Reshaping a minibinder against a Brucella tail fiber protein

The surface covered by the binder was a face of β-strands, where aromatic and aliphatic side chains lay among lysines and an arginine. It belonged to a putative tail fiber protein with a gp53-like C-terminal domain, from Brucella pseudogrignonensis. Every structure and outcome described here came from prediction, and no affinity was measured.

Target sequence, possibly a single domain of the protein: MGGVDNAAYKKLPGGLIFQTGSVTQTGTDYRINFPSAFPTACMWVKARSTYPIEGIQYLGIATTGKTASGVDIRVRNMVNGGTVQPQGSVPVEWFAVGY

Starting 93-residue minibinder: SEEFFDEAGELNEAYRELIVEALDAVLDELESNGGNLEKIAEILKDIVKRVPSKAGKITFAEVVAWAMLVLNGESPEKVEKIVEEVYKVIEEE

Predicted structure:
């Protein structure tokens, strides 16, 4: 279970809710909890990073297992078409929409 | 807001699918091509035509505008231009 370093929450017309935040953890596979659980469902979530990458690295940040209360994050790195490897200590921004 | 929710309190399937499509499309364009405004506007105008009611189209436009600001990297000026293009389609009805 992961924490959240920064967070924002915004109610929109039509009963939709945007939430966003950031997190940095030493682990590569963790769950974040949204600052406020969506009353009904998380319908969309995306994660990305501004972590500086040099060369031909690819930093992949996957989201899985979204629920009204949170989502699992997976952080991986691949260099020069090589093996996918875990990558820790990456600042991750996430964005979620639900209702 | 009842037009957006079914009897079980779930977001109407049509609105949910269209909002997800728009969010994915905007994010893909922002990340892949640096945010081509004309392309984003065209995608959003096409999607908004499929929203079932005028009130729903307005809510759609506002949700997408807020999403672009939050995801952002987009300036308020760019978001305003895209929203204006979407509102042109809404006004034609």
């Amino acid at each position: 279970m992961g924490g959240v370093d920064n967070a924002a929450y915004k109610k929109l017309p039509g009963g939709l809710i945007f939430q966003t935040g950031s997190v940095t953890q030493t682990g590569t596979d963790y769950r974040i909890n949204f600052p406020s659980a969506f009353p009904t469902a998380c319908m969309w979530v995306k994660a990305r990073s501004t972590y500086p990458i040099e060369g031909i690295q690819y930093l992949g940040i996957a989201t899985t297992g979204k629920t009204a209360s949170g989502v699992d994050i997976r952080v991986r790195n691949m260099v020069n078409g090589g093996t996918v490897q875990p990558q820790g200590s990456v600042p991750v921004e996430w964005f979620a929409v639900g209702y | 807001s009842e037009e957006f929710f079914d009897e079980a309190g779930e977001l109407n399937e049509a609105y949910r699918e269209l909002i997800v499509e728009a969010l994915d499309a905007v994010l893909d364009e922002l990340e892949s091509n640096g945010g081509n405004l004309e392309k984003i506007a065209e995608i959003l105008k096409d999607i908004v035509k499929r929203v079932p009611s005028k009130a729903g189209k307005i809510t759609f436009a506002e949700v997408v505008a807020w999403a672009m600001l939050v995801l952002n990297g987009e300036s308020p000026e760019k978001v305003e231009k895209i929203v204006e293009e979407v509102y042109k389609v809404i006004e034609e009805e």

The binder's first helix lay across target Met43, Trp44, Lys46 and Val97. Its third helix covered target Lys10, Leu12, Pro13, Phe18, Thr20 and Phe95, and its N-terminal loop reached target Tyr99. Each candidate was made from, and compared with, the best design so far, called the template. All changes were in the binder.

The first candidate, p.Asp24Gly, came out behind in the prediction. Asp24, in the first helix, had hydrogen-bonded to target Trp44, and with glycine there the binder could not be placed reliably. Glycine offers no side chain for that bond and also tends to loosen helices, so either effect may have mattered.

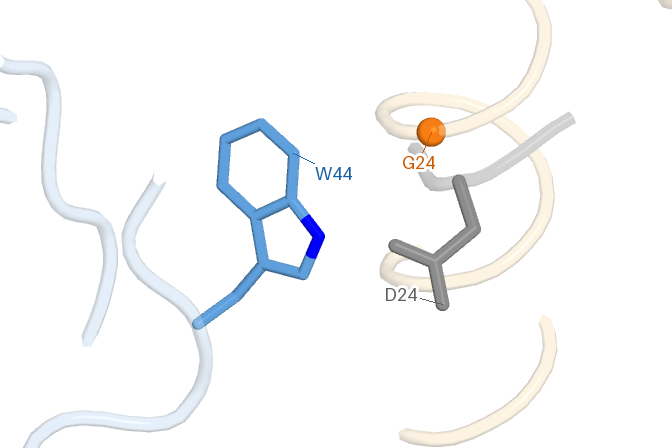
Binder p.Asp24Gly beside target Trp44, with the old side chain in gray, the new in orange and the target in blue. Here and below, any dashes link polar atoms that lie close in one sampled model; the discussion ignores those that don't recur across predictions.

With p.Phe5Gln/p.Ile19Phe/p.Glu62Lys, the predicted outcome was essentially unchanged. Positions 5 and 62 let go of target Tyr99 and Pro13, while position 19 traded target Met43 for Leu16. New contacts from binder Arg16 and Val20 may have offset the losses.

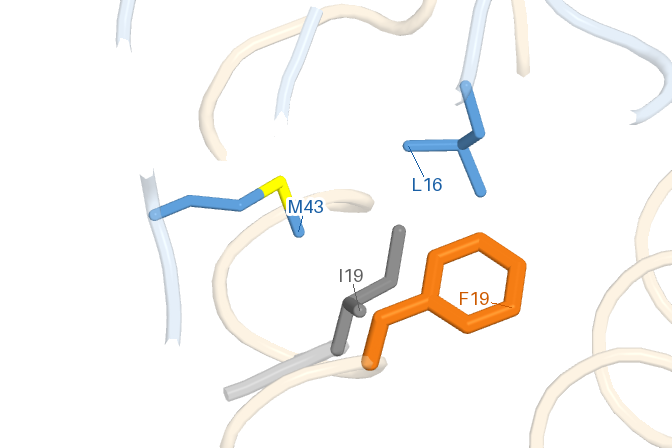
Binder p.Ile19Phe with target Leu16 and Met43.

The loop change p.Phe5Leu was likewise predicted to be neutral. Leucine did not keep phenylalanine's contact with target Tyr99, but binder Arg16 now leaned against that ring. An aromatic residue at position 5 seemed dispensable.

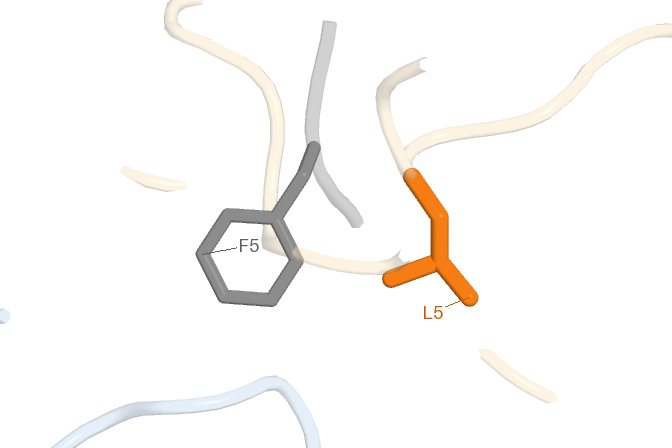
Binder p.Phe5Leu, with the old binder laid onto the new pose and no target residue close enough to draw.

In the third helix, p.Trp66Ala was predicted to stabilize the complex, and it became the template. Tryptophan had rested against target Lys10, Leu12 and Phe18, whereas alanine only grazed Leu12 and Pro13. However, binder Leu27, Val63 and Leu71 gained contacts with target Trp44, Pro13 and Phe18, respectively. Removing the bulky ring may have let its neighbors settle more closely.

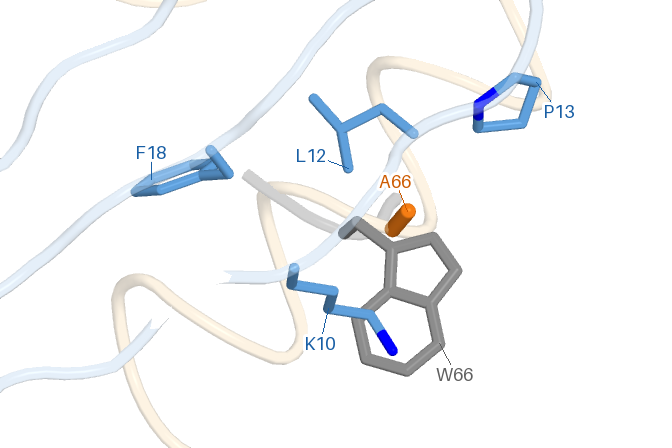
Binder p.Trp66Ala with target Lys10, Leu12, Pro13 and Phe18.

One turn along, p.Val70His was expected to hurt. Valine had touched target Lys10 and Phe18; histidine touched Phe18 and Thr20, and contacts with target Pro13, Met43 and Tyr99 were lost elsewhere. A larger, more polar ring probably fitted this spot less well.

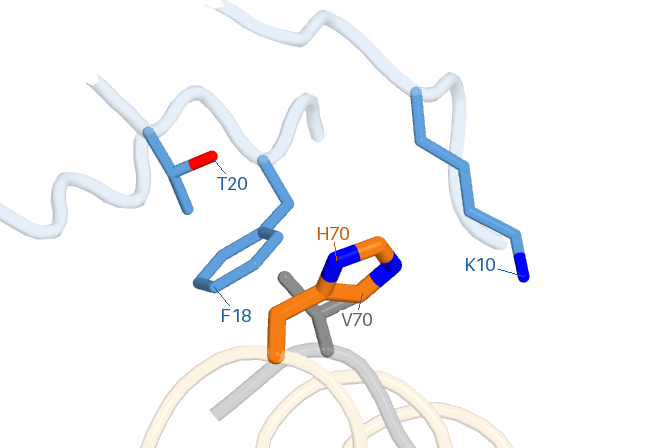
Binder p.Val70His with target Lys10, Phe18 and Thr20.

The pair p.Val20Trp/p.Asp24Met fell far behind in the prediction, and no dependable pose emerged. Both original residues had met target Trp44, and in this template Asp24 also formed a salt bridge with target Lys46. Methionine could not replace that charge, and tryptophan may have crowded the site.

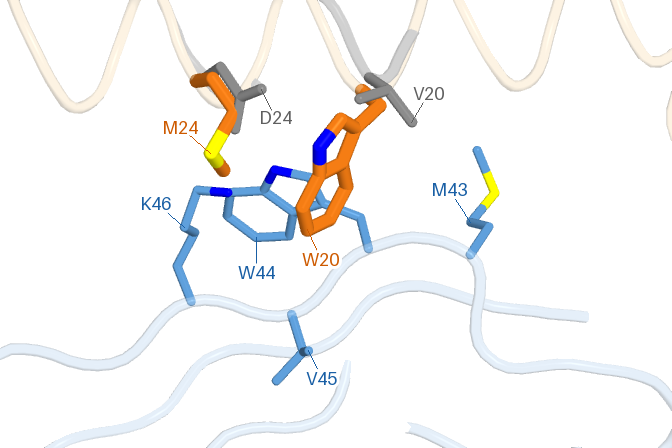
Binder p.Val20Trp/p.Asp24Met laid onto the earlier pose, near target Met43, Trp44 and Lys46.

For p.Phe5Tyr/p.Leu11Phe/p.Asp24Ser, the prediction was a strongly destabilized complex. Its geometry was left uncertain. Binder Leu11 had nestled among target Leu16, Met43 and Tyr99, where phenylalanine might fit poorly, while serine lacked the charge of Asp24. No single change could be blamed.

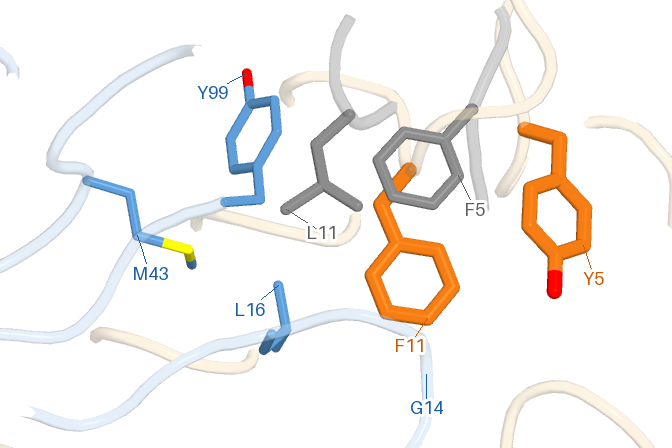
Binder p.Leu11Phe and p.Phe5Tyr laid onto the earlier pose, near target Leu16, Met43 and Tyr99.

The candidate p.Glu10Ser/p.Asp24Val/p.Ala67Trp was expected to hurt greatly, and it gave no trustworthy arrangement. It replaced the residues that hydrogen-bonded to target Tyr99 and Trp44, and put a large ring where Ala67 had fitted against target Phe18. Lost polar bonds and crowding were both plausible causes.

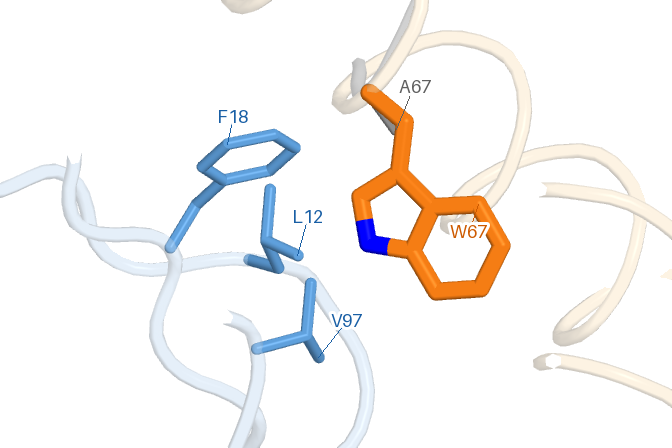
Binder p.Ala67Trp laid onto the earlier pose, near target Leu12, Phe18 and Val97.

Next, p.Asp24Val/p.Glu62Leu/p.Leu71Arg came out far behind in the prediction. Again the binder's position was unresolved. Besides removing Asp24 and altering the contact with target Pro13, it put a charge where Leu71 had lain among target Phe18, Trp44 and Phe95. Nearby target Arg48 may have repelled that charge.

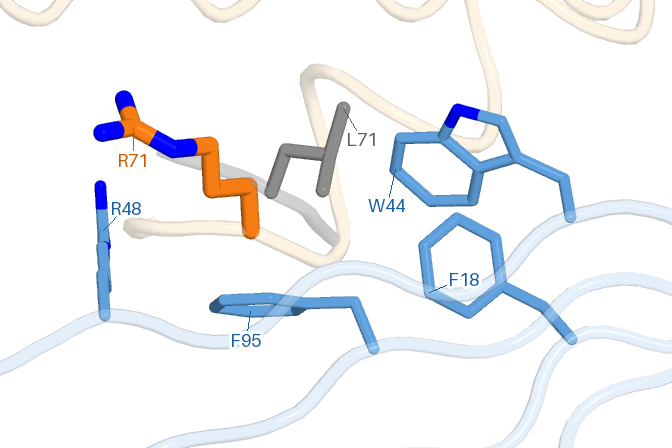
Binder p.Leu71Arg laid onto the earlier pose, near target Phe18, Trp44, Arg48 and Phe95.

Two tyrosines, p.Val20Tyr/p.Asp24Tyr, were predicted to destabilize the complex severely. They replaced a compact hydrophobic residue and a carboxylate beside target Trp44, and no credible pose remained. Every candidate lacking Asp24 had so far lost its pose, although only the glycine change had tested that position alone.

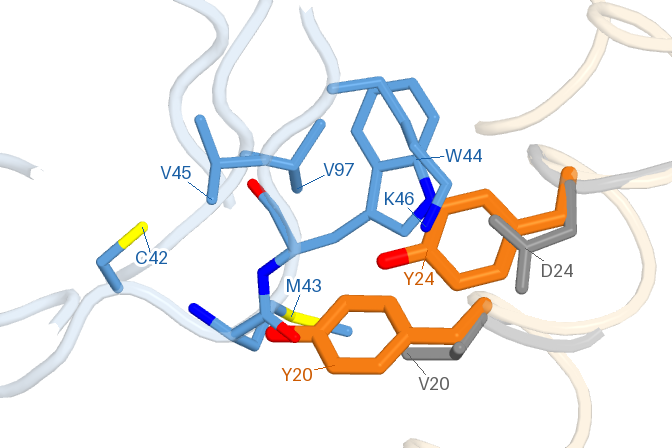
Binder p.Val20Tyr/p.Asp24Tyr laid onto the earlier pose, near target Met43, Trp44 and Lys46.

On its own, p.Leu27Lys was expected to hurt badly. Leucine had lain against target Trp44 and Lys46, and with lysine the binder could no longer be located with confidence. Replacing a hydrophobic contact with a positive charge beside the target's own lysine was a likely reason.

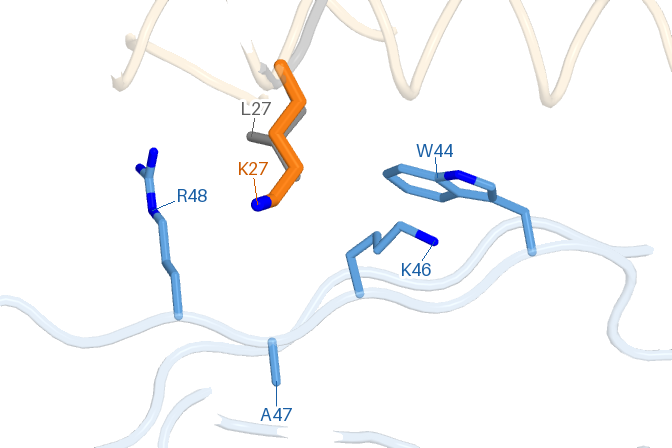
Binder p.Leu27Lys laid onto the earlier pose, near target Trp44, Lys46 and Arg48.

The combination p.Phe4Lys/p.Thr59Ala came out ahead in the prediction and was carried forward with Ala66. Position 4 made no lasting target contact before or after. Thr59 had skimmed target Pro13 and Gly14, whereas alanine sat against Leu12. The pose shifted, bringing binder Val63 onto target Phe18 and Phe95 but breaking the Asp24 salt bridge. The smaller residue may have let the third helix reseat, though neither change was tested separately.

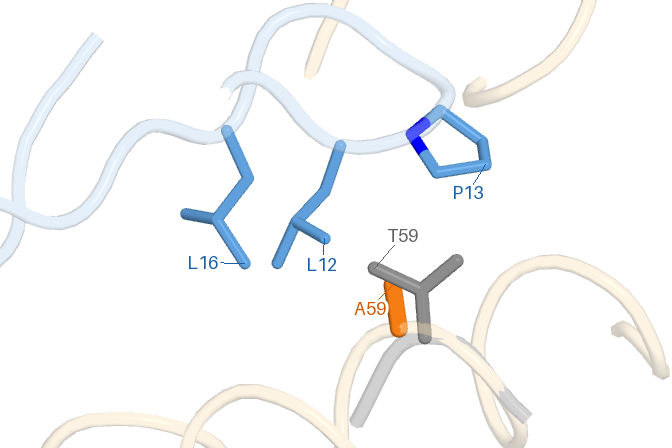
Binder p.Thr59Ala with target Leu12, Pro13 and Leu16, the old binder laid onto the new pose.

Introducing p.Asn72Tyr made no real difference to the prediction. Both side chains only brushed target Arg48, suggesting that this position at the rim contributed little.

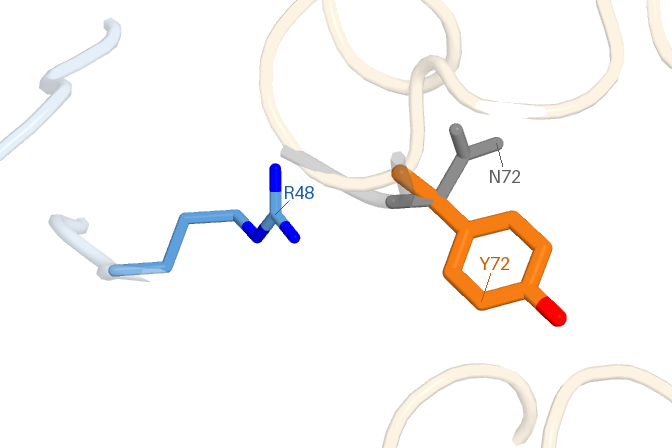
Binder p.Asn72Tyr beside target Arg48.

The conservative p.Arg16Lys came out level with the template in the prediction. Lysine kept the contacts with target Met43 and Tyr99 and added a hydrogen bond to the latter. Either long, positive side chain appeared adequate, and arginine stayed.

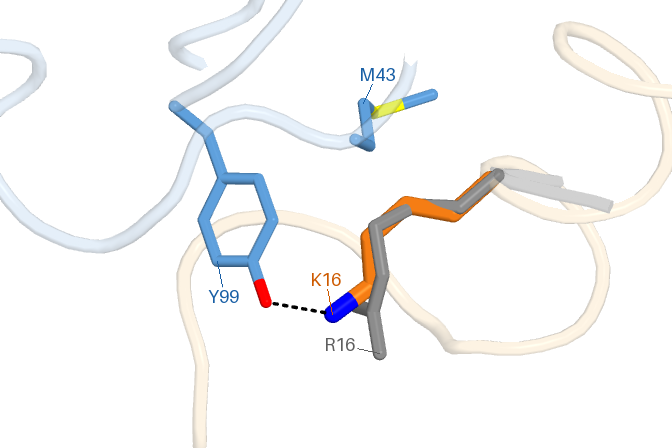
Binder p.Arg16Lys with target Met43 and Tyr99.

Together, p.Asp24Met/p.Leu27Arg/p.Ala66Gly were predicted to be highly destabilizing, leaving the binding mode in doubt. Methionine removed the hydrogen-bonding partner of target Trp44, arginine brought positive charge toward target Lys46, and glycine dropped the methyl group that now met target Phe18 and Phe95. The first two echoed earlier setbacks.

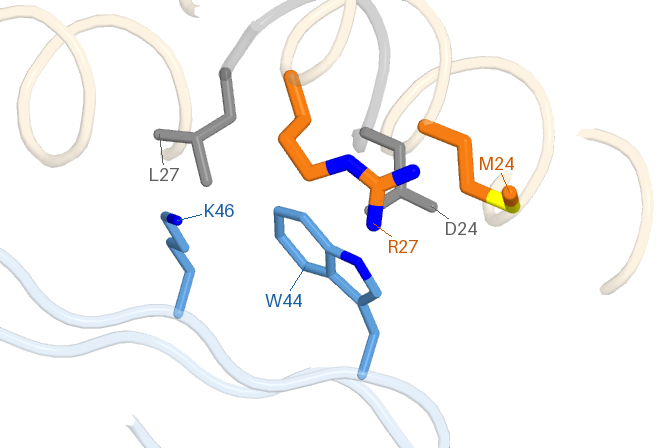
Binder p.Leu27Arg and p.Asp24Met with target Trp44 and Lys46.

The prediction put p.Arg16Glu/p.Val20Ser far behind, with no reliable placement. Arg16 had covered target Met43 and Tyr99, and Val20 had covered Met43 and Trp44. Reversing one charge and making the valine polar probably left this hydrophobic patch poorly matched.

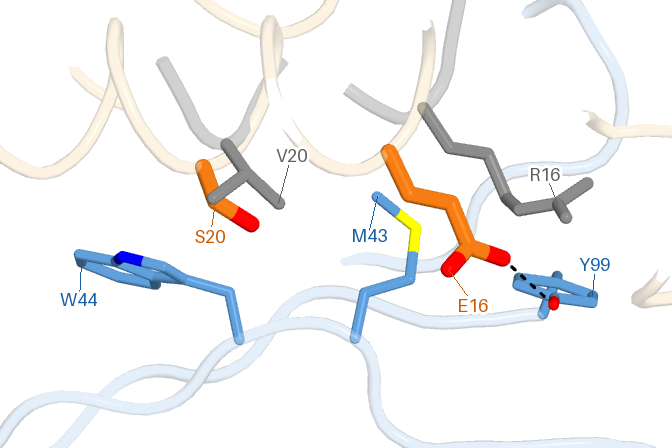
Binder p.Arg16Glu/p.Val20Ser with target Met43, Trp44 and Tyr99.

The candidate p.Arg16Tyr/p.Val70Ile was expected to hurt substantially. Yet tyrosine kept target Met43 and Tyr99 and added Leu16, while isoleucine touched target Thr20 and Phe95 just as valine had. The contacts did not explain the result.

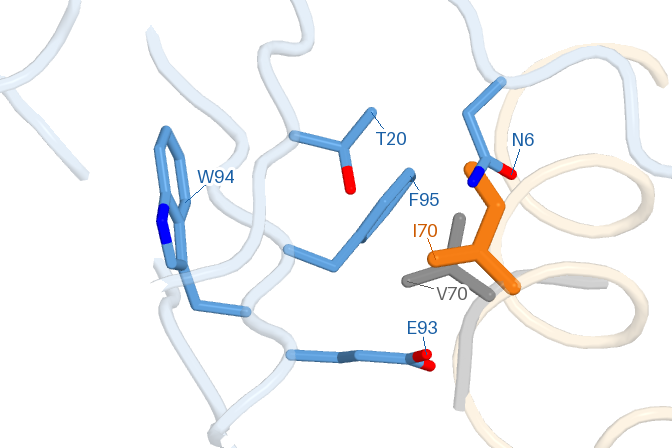
Binder p.Val70Ile with target Thr20, Glu93 and Phe95.

The changes p.Glu7Ser/p.Ala67Val/p.Ser75Pro were expected to help, and the candidate became the template. Loop positions 7 and 75 had no sustained target contact in either form. Ala67 had touched target Phe95, whereas valine reached Phe18 and Trp44. The pose shifted again, restoring the salt bridge between binder Asp24 and target Lys46. Valine may have filled space between the aromatic rings, but the loop changes could also have contributed.

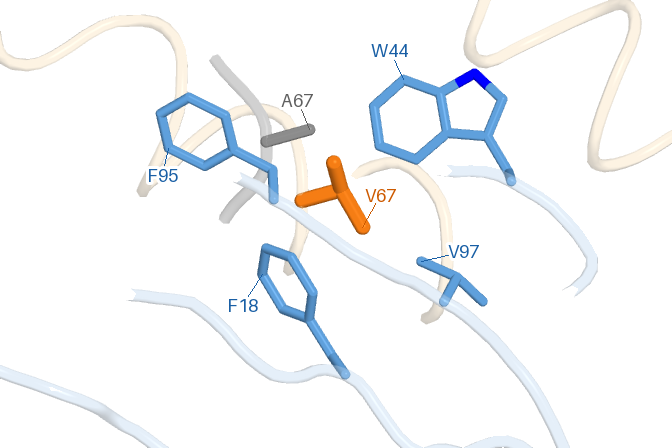
Binder p.Ala67Val with target Phe18, Trp44, Phe95 and Val97.

That candidate was the best overall. It carried p.Phe4Lys/p.Glu7Ser/p.Thr59Ala/p.Trp66Ala/p.Ala67Val/p.Ser75Pro and came out far ahead of the start in the prediction, with a confidently modelled interface.

Final sequence: SEEKFDSAGELNEAYRELIVEALDAVLDELESNGGNLEKIAEILKDIVKRVPSKAGKIAFAEVVAAVMLVLNGEPPEKVEKIVEEVYKVIEEE

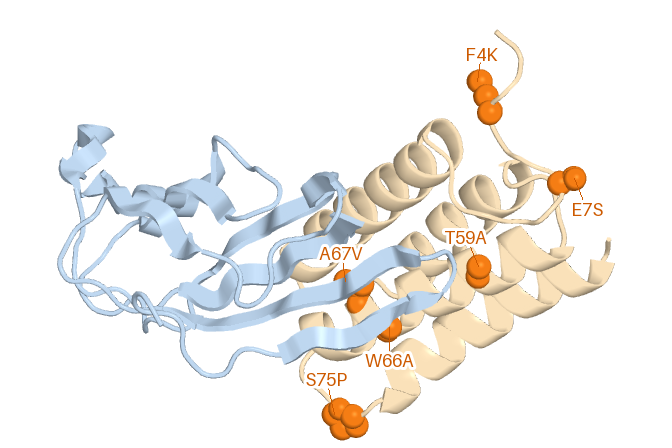
The final complex, with the target pale blue, the binder pale orange and side chains that differ from the start as orange spheres.

Against this target, the predictions favored a first helix built around Asp24, whose carboxylate could hydrogen-bond to target Trp44 and pair with Lys46. Aliphatic binder residues at 19, 20, 23 and 27 covered target Leu16, Met43, Trp44, Val97 and the stem of Lys46. Arginine or lysine at binder position 16 suited target Met43 and Tyr99.

In the third helix, the predictions favored alanine at 66 and, less certainly, alanine at 59 and valine at 67. Binder Val63, Val70 and Leu71 completed the hydrophobic cover over target Leu12, Leu16, Phe18 and Phe95, with the backbone of Leu71 hydrogen-bonded to target Arg48. Binder positions 5 and 72 were tolerant.

The clearest things the predictions disfavored were losing Asp24, a positive charge at 27, tryptophan at 66 and histidine at 70. Large rings at 20 or 67, serine at 20, glutamate or tyrosine at 16, isoleucine at 70 and arginine at 71 were also suspect, although each was tried only alongside other changes.